A binder for this site on a DUF192 domain-containing protein, from candidate-phyla bacteria, has to fit a chemically mixed surface. Its strands and loops present nonpolar side chains, charged groups and exposed backbone close together, and covering the nonpolar atoms risks taking water away from their polar neighbours.

Target sequence: MMIILSLLSAAGCRHKTGENDRPSETNQVQSERPGRIKLTVGQSVLWVEVVDNPRSREQGLMFRKTMPGDEGMLFIFEYPQMQSFWMRNTYLPLDIAFISEQGVIINILTMKPLDEGPRYRSLAPALYVIEANAGWFGQNGIKAGDQVRF

Starting minibinder, 93 residues: MDEDEEINLEDDDDDETQEFFRQKFEKYERQAEELRKKGLPLTPDDDLQLFIKAFTAFQEKMEEKKIKSITAKEAEKIMDELYSEELKKYLKQ

Predicted starting complex, target first:
Amino acid sequence: MMIILSLLSAAGCRHKTGENDRPSETNQVQSERPGRIKLTVGQSVLWVEVVDNPRSREQGLMFRKTMPGDEGMLFIFEYPQMQSFWMRNTYLPLDIAFISEQGVIINILTMKPLDEGPRYRSLAPALYVIEANAGWFGQNGIKAGDQVRF
Amino acid sequence: MDEDEEINLEDDDDDETQEFFRQKFEKYERQAEELRKKGLPLTPDDDLQLFIKAFTAFQEKMEEKKIKSITAKEAEKIMDELYSEELKKYLKQ
């Protein structure tokens, strides 16, 4: 289980206008992988499902037993905020990257399947979060400071 | 955080380690806000970028020296020096 809302919100958000009202994926992001969009970090490609509302973000990758090595999940929030994630009910070995409003990776953490103990937190306000198979960021030489595009 | 408390650099999901760096970001954000009040050309986006550069440099330094654990006091000294260095570089541009 991913604990997005209980840990992340300051009462009033920074921004409450239509810019936070992100539409569903458009035709311009339609890819060779239906239901996924292409996300890049330098030369590296990750095909991501997008979750952009409280219900889908809470579900996340829970209960999934497998995921292609070049796929992941992109979490989109309404405004930048300190993020805190759990691996409750999450069987996949995952790494997580917290992404600033400008698309820059803040920090990357290794997560343990089904670990409800430690919380996986952004070190500064993040607007986006990427979950990928464990090792994906490291195998691709991706680190804090790198630019994410999608 | 207690100055003598150890920060585990191999296990970056440790609660105390994460809280240490979150506190450093908040400290530097407050410092940057004071500089903005004095008219320096820093934006909130700059605050984040400078923190990331300092944090990245810290990680590289610890990895190069093969340091797997460090006291909060020593870590803060290093982070403060790295942040100050990045801030000076930025303001010279």

Every structure and every effect on binding described here comes from computation, not measurement.

In the starting model, a binder loop carrying Asp11, Asp12 and Asp13 lies against target Leu109, Lys112 and Tyr120. Binder helix 1 follows the target from Arg119 to Pro125, while helix 2 reaches target Ser100, Gln102, Ile106, Asn107, Leu123 and Ala144. Each round starts from the best design so far and is compared with it.

## Round 1: Q18F/T56I

The double replacement Q18F/T56I is predicted to impair binding severely and is discarded. In helix 1, Gln18 hydrogen-bonds to the backbone of target Arg119 and Arg121, whereas phenylalanine can only rest against target Met82 and Arg121. In helix 2, Thr56 grazes target Ala144, and isoleucine makes fuller contact with both Ala144 and Gly145. The binder also shifts, separating its Asp13 from target Lys112 and Tyr120. The lost hydrogen bonds and the shift may both contribute, but neither replacement is tested alone.

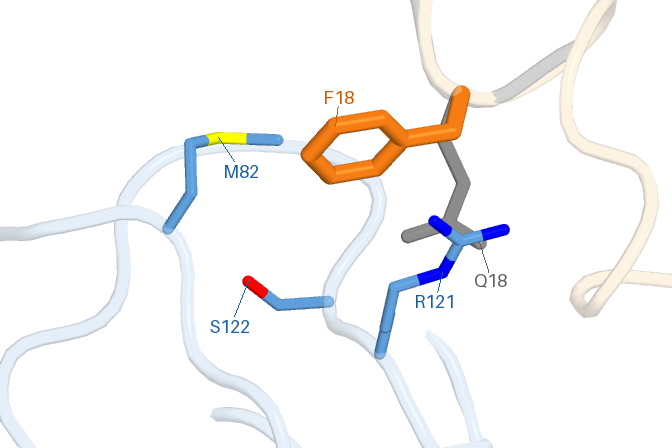
Q18F near target Met82, Arg121 and Ser122, with the old binder laid onto the new pose, the old side chain gray, the new one orange and target residues blue. Dashes in these pictures mark polar contacts in a single prediction; some don't hold up in repeat predictions, and the text doesn't count them.

## Round 2: D45Y

D45Y leaves predicted affinity essentially unchanged, so the starting design stays. Asp45, in helix 2, touches target Gln102 and hydrogen-bonds to it. Tyrosine keeps the contact without the bond, suggesting that this bond adds little.

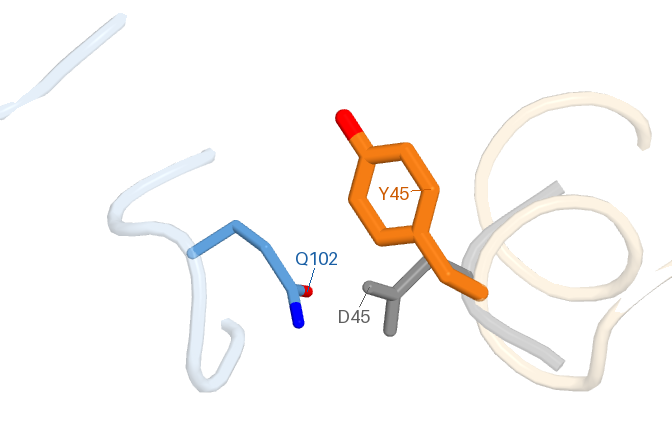
D45Y beside target Gln102.

## Round 3: E60Y

With E60Y, the design ranks lower and is set aside. Glu60, in helix 2, has no consistent partner on the target, and tyrosine only brushes target Lys143. Elsewhere, binder Asp13 loses its salt bridge to target Lys112 and binder Asp45 approaches the like charge of target Glu101, although binder Asp12 gains a hydrogen bond to target Thr110. The contacts at position 60 itself do not explain the result.

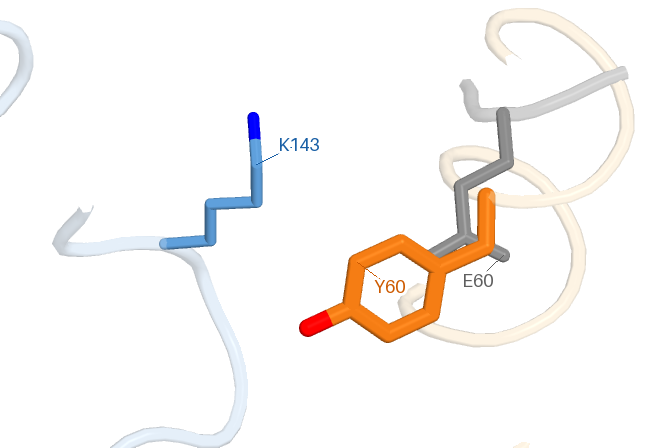
E60Y near target Lys143.

## Round 4: R22K

Predicted affinity is lower for R22K, which is not kept. Arg22, in helix 1, lies against target Met82, Arg121 and Leu123 and hydrogen-bonds to the backbone of target Ser122. Lysine retains only the Met82 contact. It avoids the close approach to the positive charge of Arg121, but that relief apparently does not offset the lost packing and hydrogen bond.

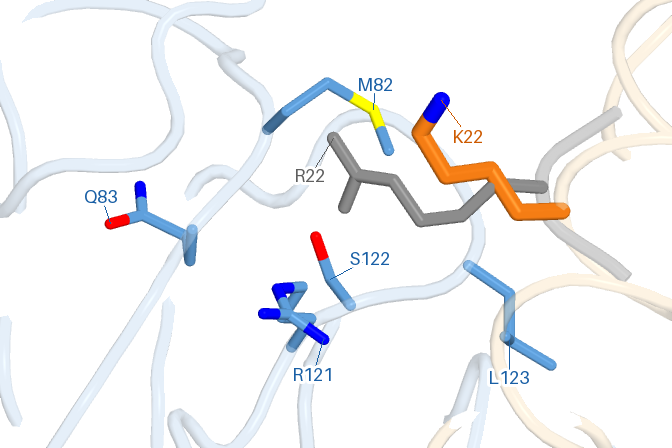
R22K with target Met82, Gln83, Arg121, Ser122 and Leu123.

## Round 5: I52R

I52R ranks far lower and is dropped. Ile52, in helix 2, makes a nonpolar contact with target Ile106. The arginine variant cannot be placed reliably on the target, so its contacts are unknown. A long, charged side chain is plausibly hard to accommodate against this hydrophobic strand residue.

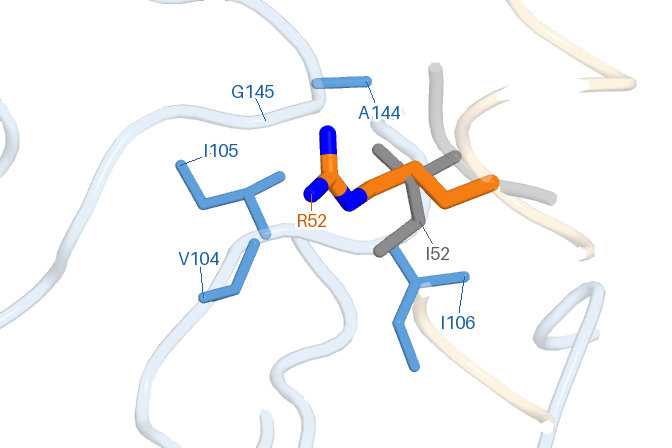
I52R with target Val104, Ile105, Ile106, Ala144 and Gly145.

## Round 6: F51M

F51M has little predicted effect on binding, and Phe51 is retained. This helix 2 ring touches target Leu123, while methionine makes no lasting contact. Binder Phe25 moves from target Ala124 to Leu123, and binder Arg22 loses its packing against target Arg121 and Leu123. The new Phe25 contact may compensate by keeping Leu123 covered.

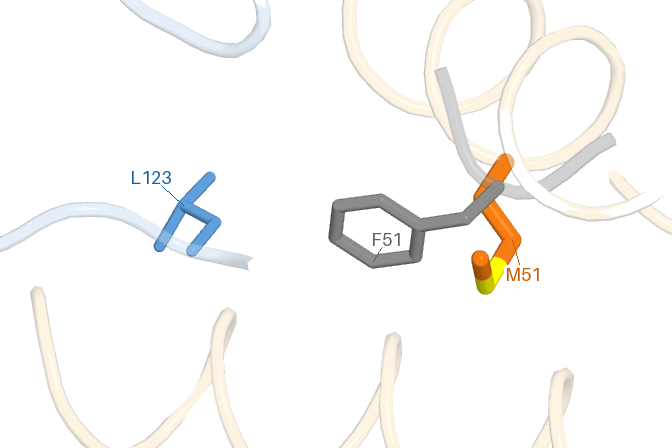
F51M beside target Leu123.

## Round 7: Q18H

Q18H is predicted to impair binding and is not carried forward. The glutamine's hydrogen bonds to the backbone of target Arg119 and Arg121 give way to histidine packing against Arg121 and bonding to the backbone of target Ser122. Binder Asp13 also loses its salt bridge, and binder Arg22 its packing against target Arg121. The rigid ring may fit this stretch less well than the flexible amide, at some cost to its neighbours.

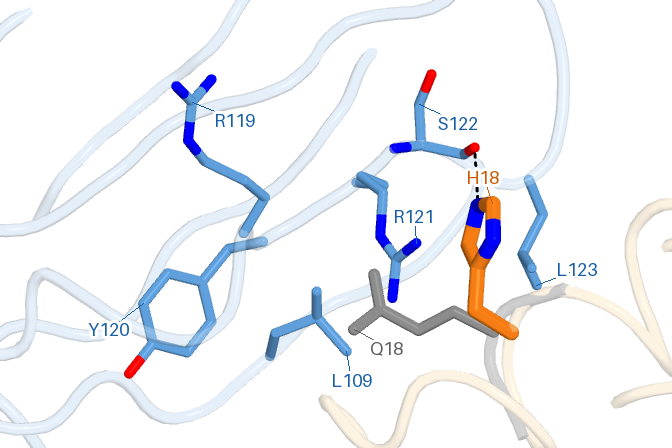
Q18H with target Leu109 and the segment from Arg119 to Leu123.

## Round 8: Q18E/R22Y

Predicted affinity is much lower with Q18E/R22Y, and the pair is discarded. Binder Gln18 and Arg22 both hydrogen-bond to the target backbone between Arg119 and Ser122, but the variant gives no dependable model for comparison. Glutamate lacks the amide's hydrogen-bond donor, and tyrosine puts a broad ring in place of a flexible chain. Either change, or both, could be responsible.

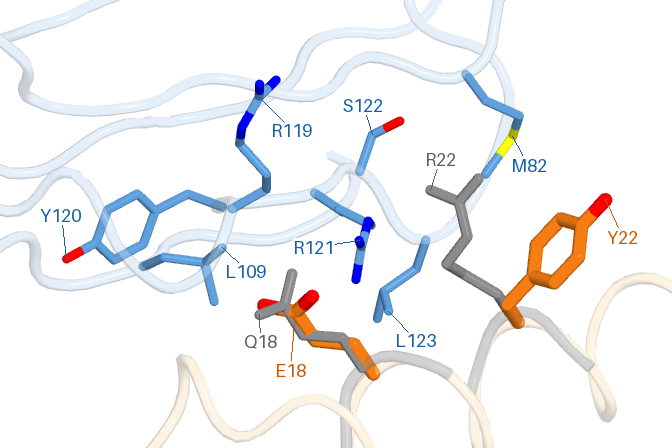
Q18E/R22Y with target Met82, Leu109 and the segment from Arg119 to Leu123.

## Round 9: E19Q/F25N

E19Q/F25N ranks far below the best design so far, which remains the starting design. Both positions are in helix 1. Glu19 has only a marginal contact with target Arg121, and glutamine has none that persists. Phe25 covers target Ala124 and Pro125, whereas the smaller, polar asparagine scarcely reaches target Leu123 and Ala124. Loss of this nonpolar packing is the likelier cause, though removing the charge at position 19 may also matter.

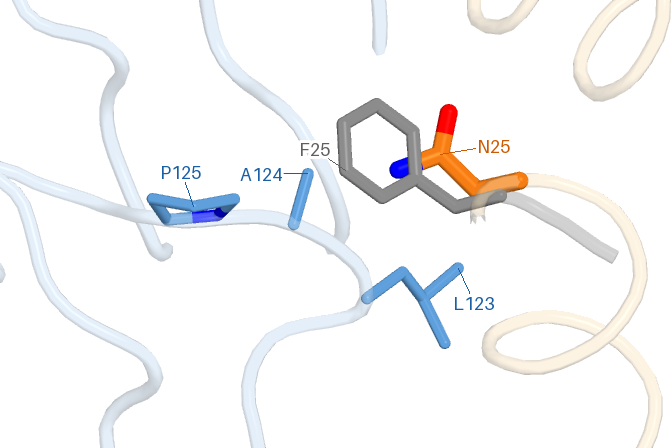
F25N near target Leu123, Ala124 and Pro125.

## Round 10: F25L/D45E

F25L/D45E is predicted to impair binding greatly, and neither replacement is kept. Leucine at binder position 25 still meets target Ala124 but lacks the ring's contact with Pro125. Glutamate at binder position 45 loses touch with target Gln102, and binder Arg22 no longer packs against target Arg121. As in round 9, a large decline accompanies loss of the Pro125 contact, although a second replacement again prevents firm attribution.

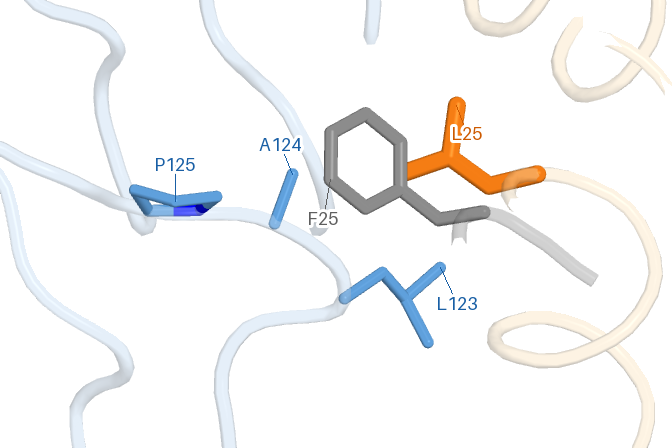
F25L near target Leu123, Ala124 and Pro125.

## Round 11: D45H

D45H ranks about level with the best design so far and is not adopted. Histidine preserves both the contact and the hydrogen bond with target Gln102, consistent with a tolerant position. The salt bridge between binder Asp13 and target Lys112 disappears without evident cost, which cautions against blaming earlier declines on that bridge alone.

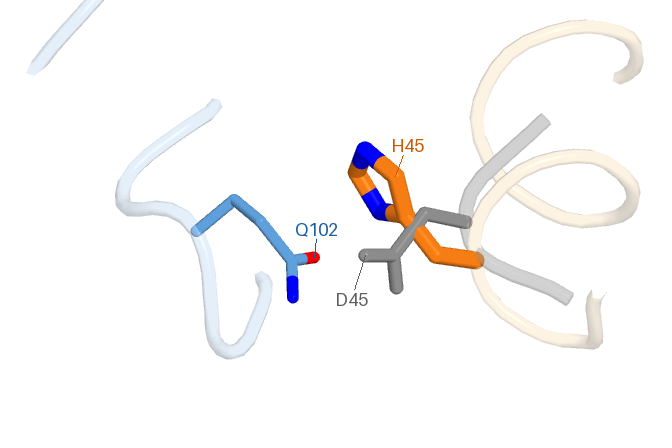
D45H beside target Gln102.

## Round 12: I52V

I52V is predicted to improve binding and becomes the best design so far. Valine, one carbon smaller, keeps the contact with target Ile106 and adds target Ala144. Binder Leu48 now also reaches Ile106, binder Phe25 meets target Met82, and binder Arg22 gains a hydrogen bond to the backbone of target Gln83. New contacts on both helices suggest that the smaller nonpolar side chain lets the binder settle more closely.

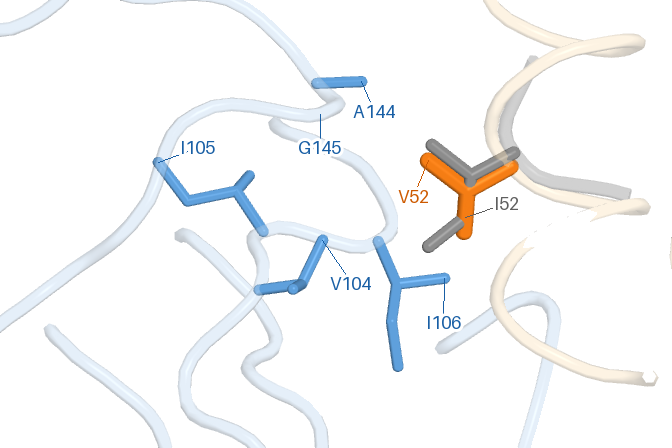
I52V with target Val104, Ile105, Ile106, Ala144 and Gly145.

## Round 13: F55Y

Added to the I52V design, F55Y lowers predicted affinity and is dropped. Either ring at this helix 2 position lies against target Asn107, Leu123 and Ala144. With tyrosine, however, binder Gln18 loses packing against target Arg121, and binder Arg22 loses its bond to target Gln83. The added hydroxyl gains no hydrogen bond to the target and may alter how this design sits.

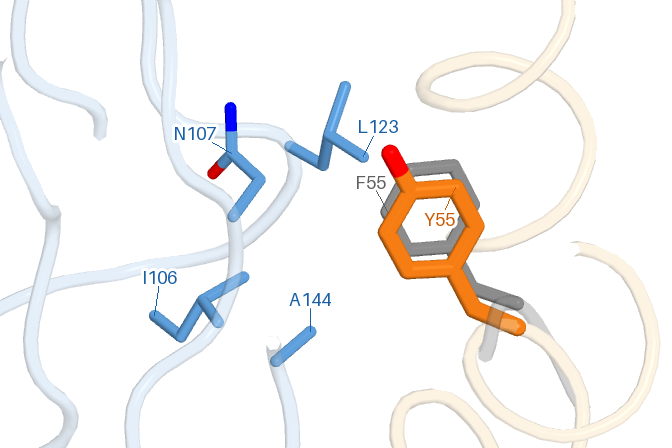
F55Y with target Ile106, Asn107, Leu123 and Ala144.

## Round 14: F21Y

The F21Y variant ranks lower, so Phe21 stays. This helix 1 residue contacts target Leu123 before and after replacement. Binder Thr56 gains contact with target Ala144, but binder Arg22 loses its backbone bonds to target Gln83 and Ser122, and binder Gln18 its packing against target Arg121. Making room for the hydroxyl may disturb the fit of helix 1.

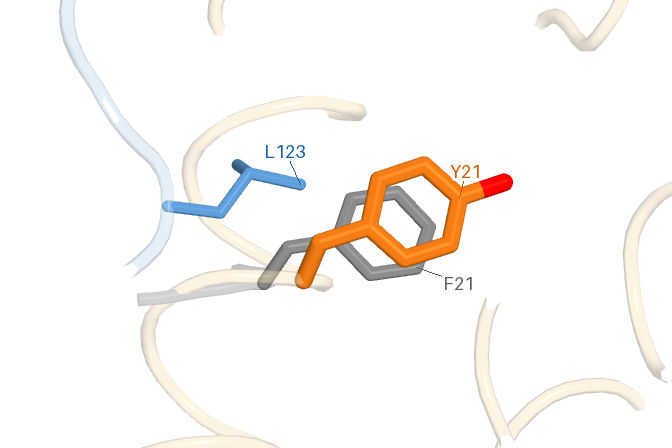
F21Y beside target Leu123.

## Round 15: D13A

Predicted affinity is higher with D13A, which is carried forward alongside I52V. In the I52V design, Asp13 of the binder loop rests on target Tyr120 and lies near the negative charge of target Asp115, with no steady salt bridge to offset it. Alanine keeps the Tyr120 contact and removes the charge. Relief of repulsion is a reasonable explanation, and the gain comes despite binder Phe25 losing contact with target Met82.

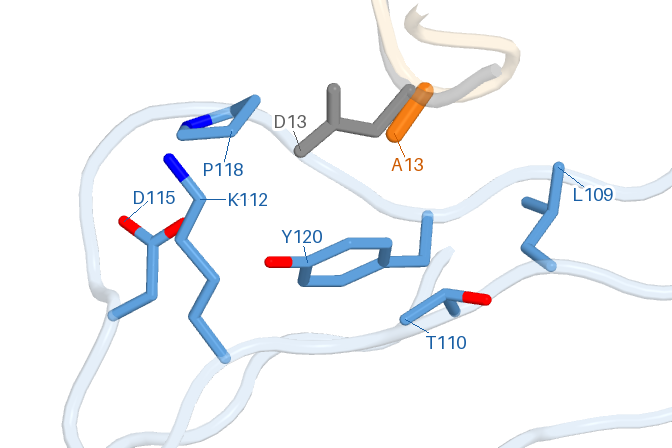
D13A with target Leu109, Thr110, Lys112, Asp115, Pro118 and Tyr120.

## Round 16: Q18I

Q18I makes no clear difference to predicted binding, and glutamine is retained. Isoleucine cannot form the side-chain hydrogen bonds to the backbone of target Arg119 and Arg121, but it packs against target Leu109, Arg121 and Leu123. Binder Asp12 also gains a bond to the backbone of target Thr110, and binder Phe25 regains target Met82. These gains appear to balance the lost bonds.

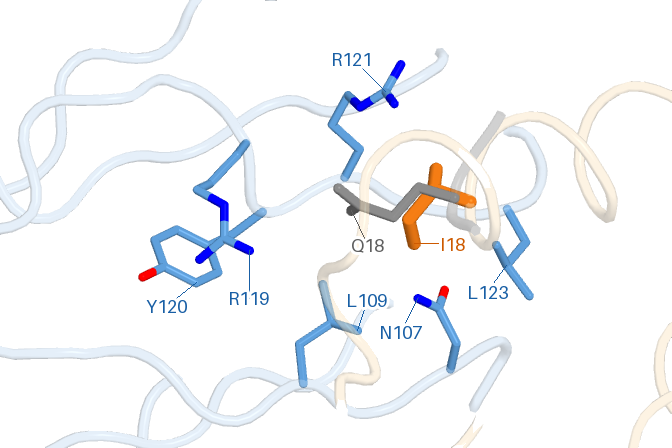
Q18I with target Asn107, Leu109, Arg119, Tyr120, Arg121 and Leu123.

## Round 17: R22I/L48I

R22I/L48I ranks higher, and both replacements join the best design so far. Binder Ile22 keeps the arginine's packing against target Met82, Arg121 and Leu123. It gives up the backbone hydrogen bonds but removes a positive charge beside Arg121. In helix 2, Ile48 retains target Ser100 and Ala124 while exchanging Ile106 for Pro125. Unlike lysine in round 4, isoleucine at position 22 relieves the repulsion with the packing intact. This may explain the gain, though the contribution of L48I cannot be separated.

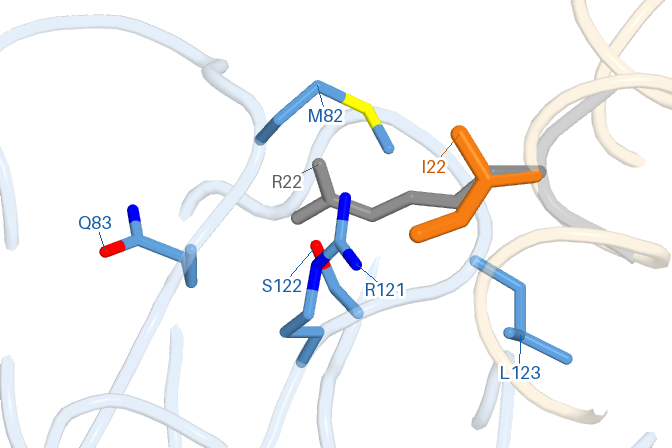
R22I with target Met82, Gln83, Arg121, Ser122 and Leu123.

## Round 18: F55Y

In this new background, F55Y leaves predicted affinity about the same and is not adopted. Binder Phe55 now touches target Leu123 and Ala144, and tyrosine adds target Asn107. The contrast with round 13 may arise because the bond from binder Arg22 to target Gln83 is no longer there to lose.

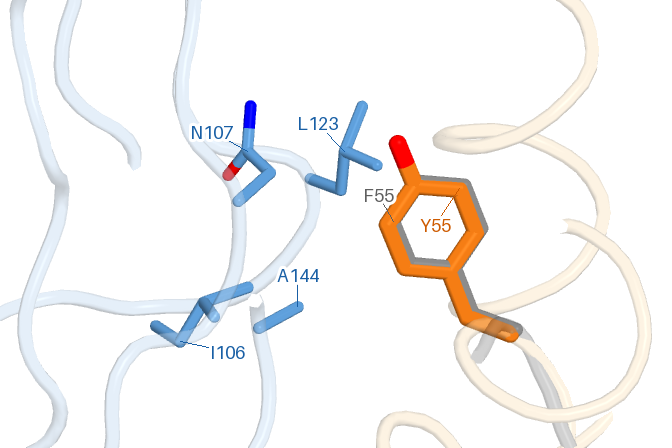
F55Y with target Ile106, Asn107, Leu123 and Ala144.

## The final design and what the target favors

The best design overall comes from round 17. It carries D13A/R22I/L48I/I52V, ranks far higher than the starting design and has a confidently predicted interface.

Final sequence: MDEDEEINLEDDADDETQEFFIQKFEKYERQAEELRKKGLPLTPDDDIQLFVKAFTAFQEKMEEKKIKSITAKEAEKIMDELYSEELKKYLKQ

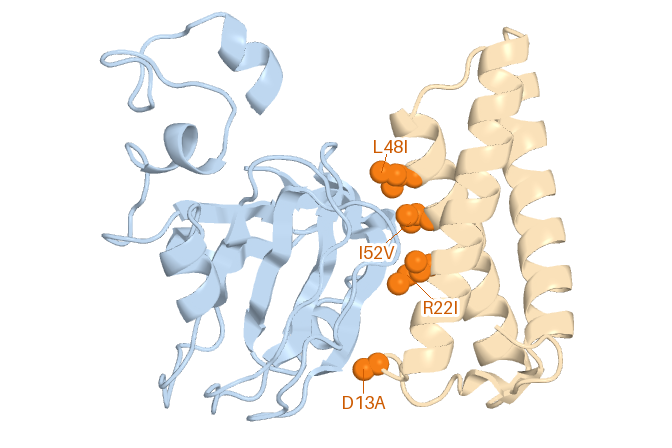
The final complex, with the target pale blue, the binder pale orange and side chains that differ from the start shown as orange spheres.

The predictions favor a largely nonpolar binder face around target Leu123, which is covered by binder Phe21, Ile22, Phe51 and Phe55. Binder Phe25 and Ile48 extend this face over target Ala124 and Pro125. Opposite target Ile106, binder position 52 does best with the small, branched valine. Binder position 13 favors alanine over aspartate near target Asp115, and an uncharged aliphatic residue at position 22 appears to suit target Arg121, which forms a salt bridge with binder Glu19 in the final model.

Other binder positions allow more choice. Position 18 accepts either glutamine, which bonds to the target backbone, or isoleucine, which packs against nearby side chains. Position 45 accepts aspartate, histidine or tyrosine against target Gln102, and position 51 tolerates methionine.

In the binder, the predictions disfavor arginine at 52, lysine at 22, histidine at 18 and tyrosine at 21 or 60, while tyrosine at 55 is neutral at best. Paired replacements also argue, less directly, against shrinking Phe25, placing phenylalanine or glutamate at 18, or placing tyrosine at 22. Overall, the models favor keeping the target's nonpolar residues covered while removing binder charges that sit beside like charges on the target.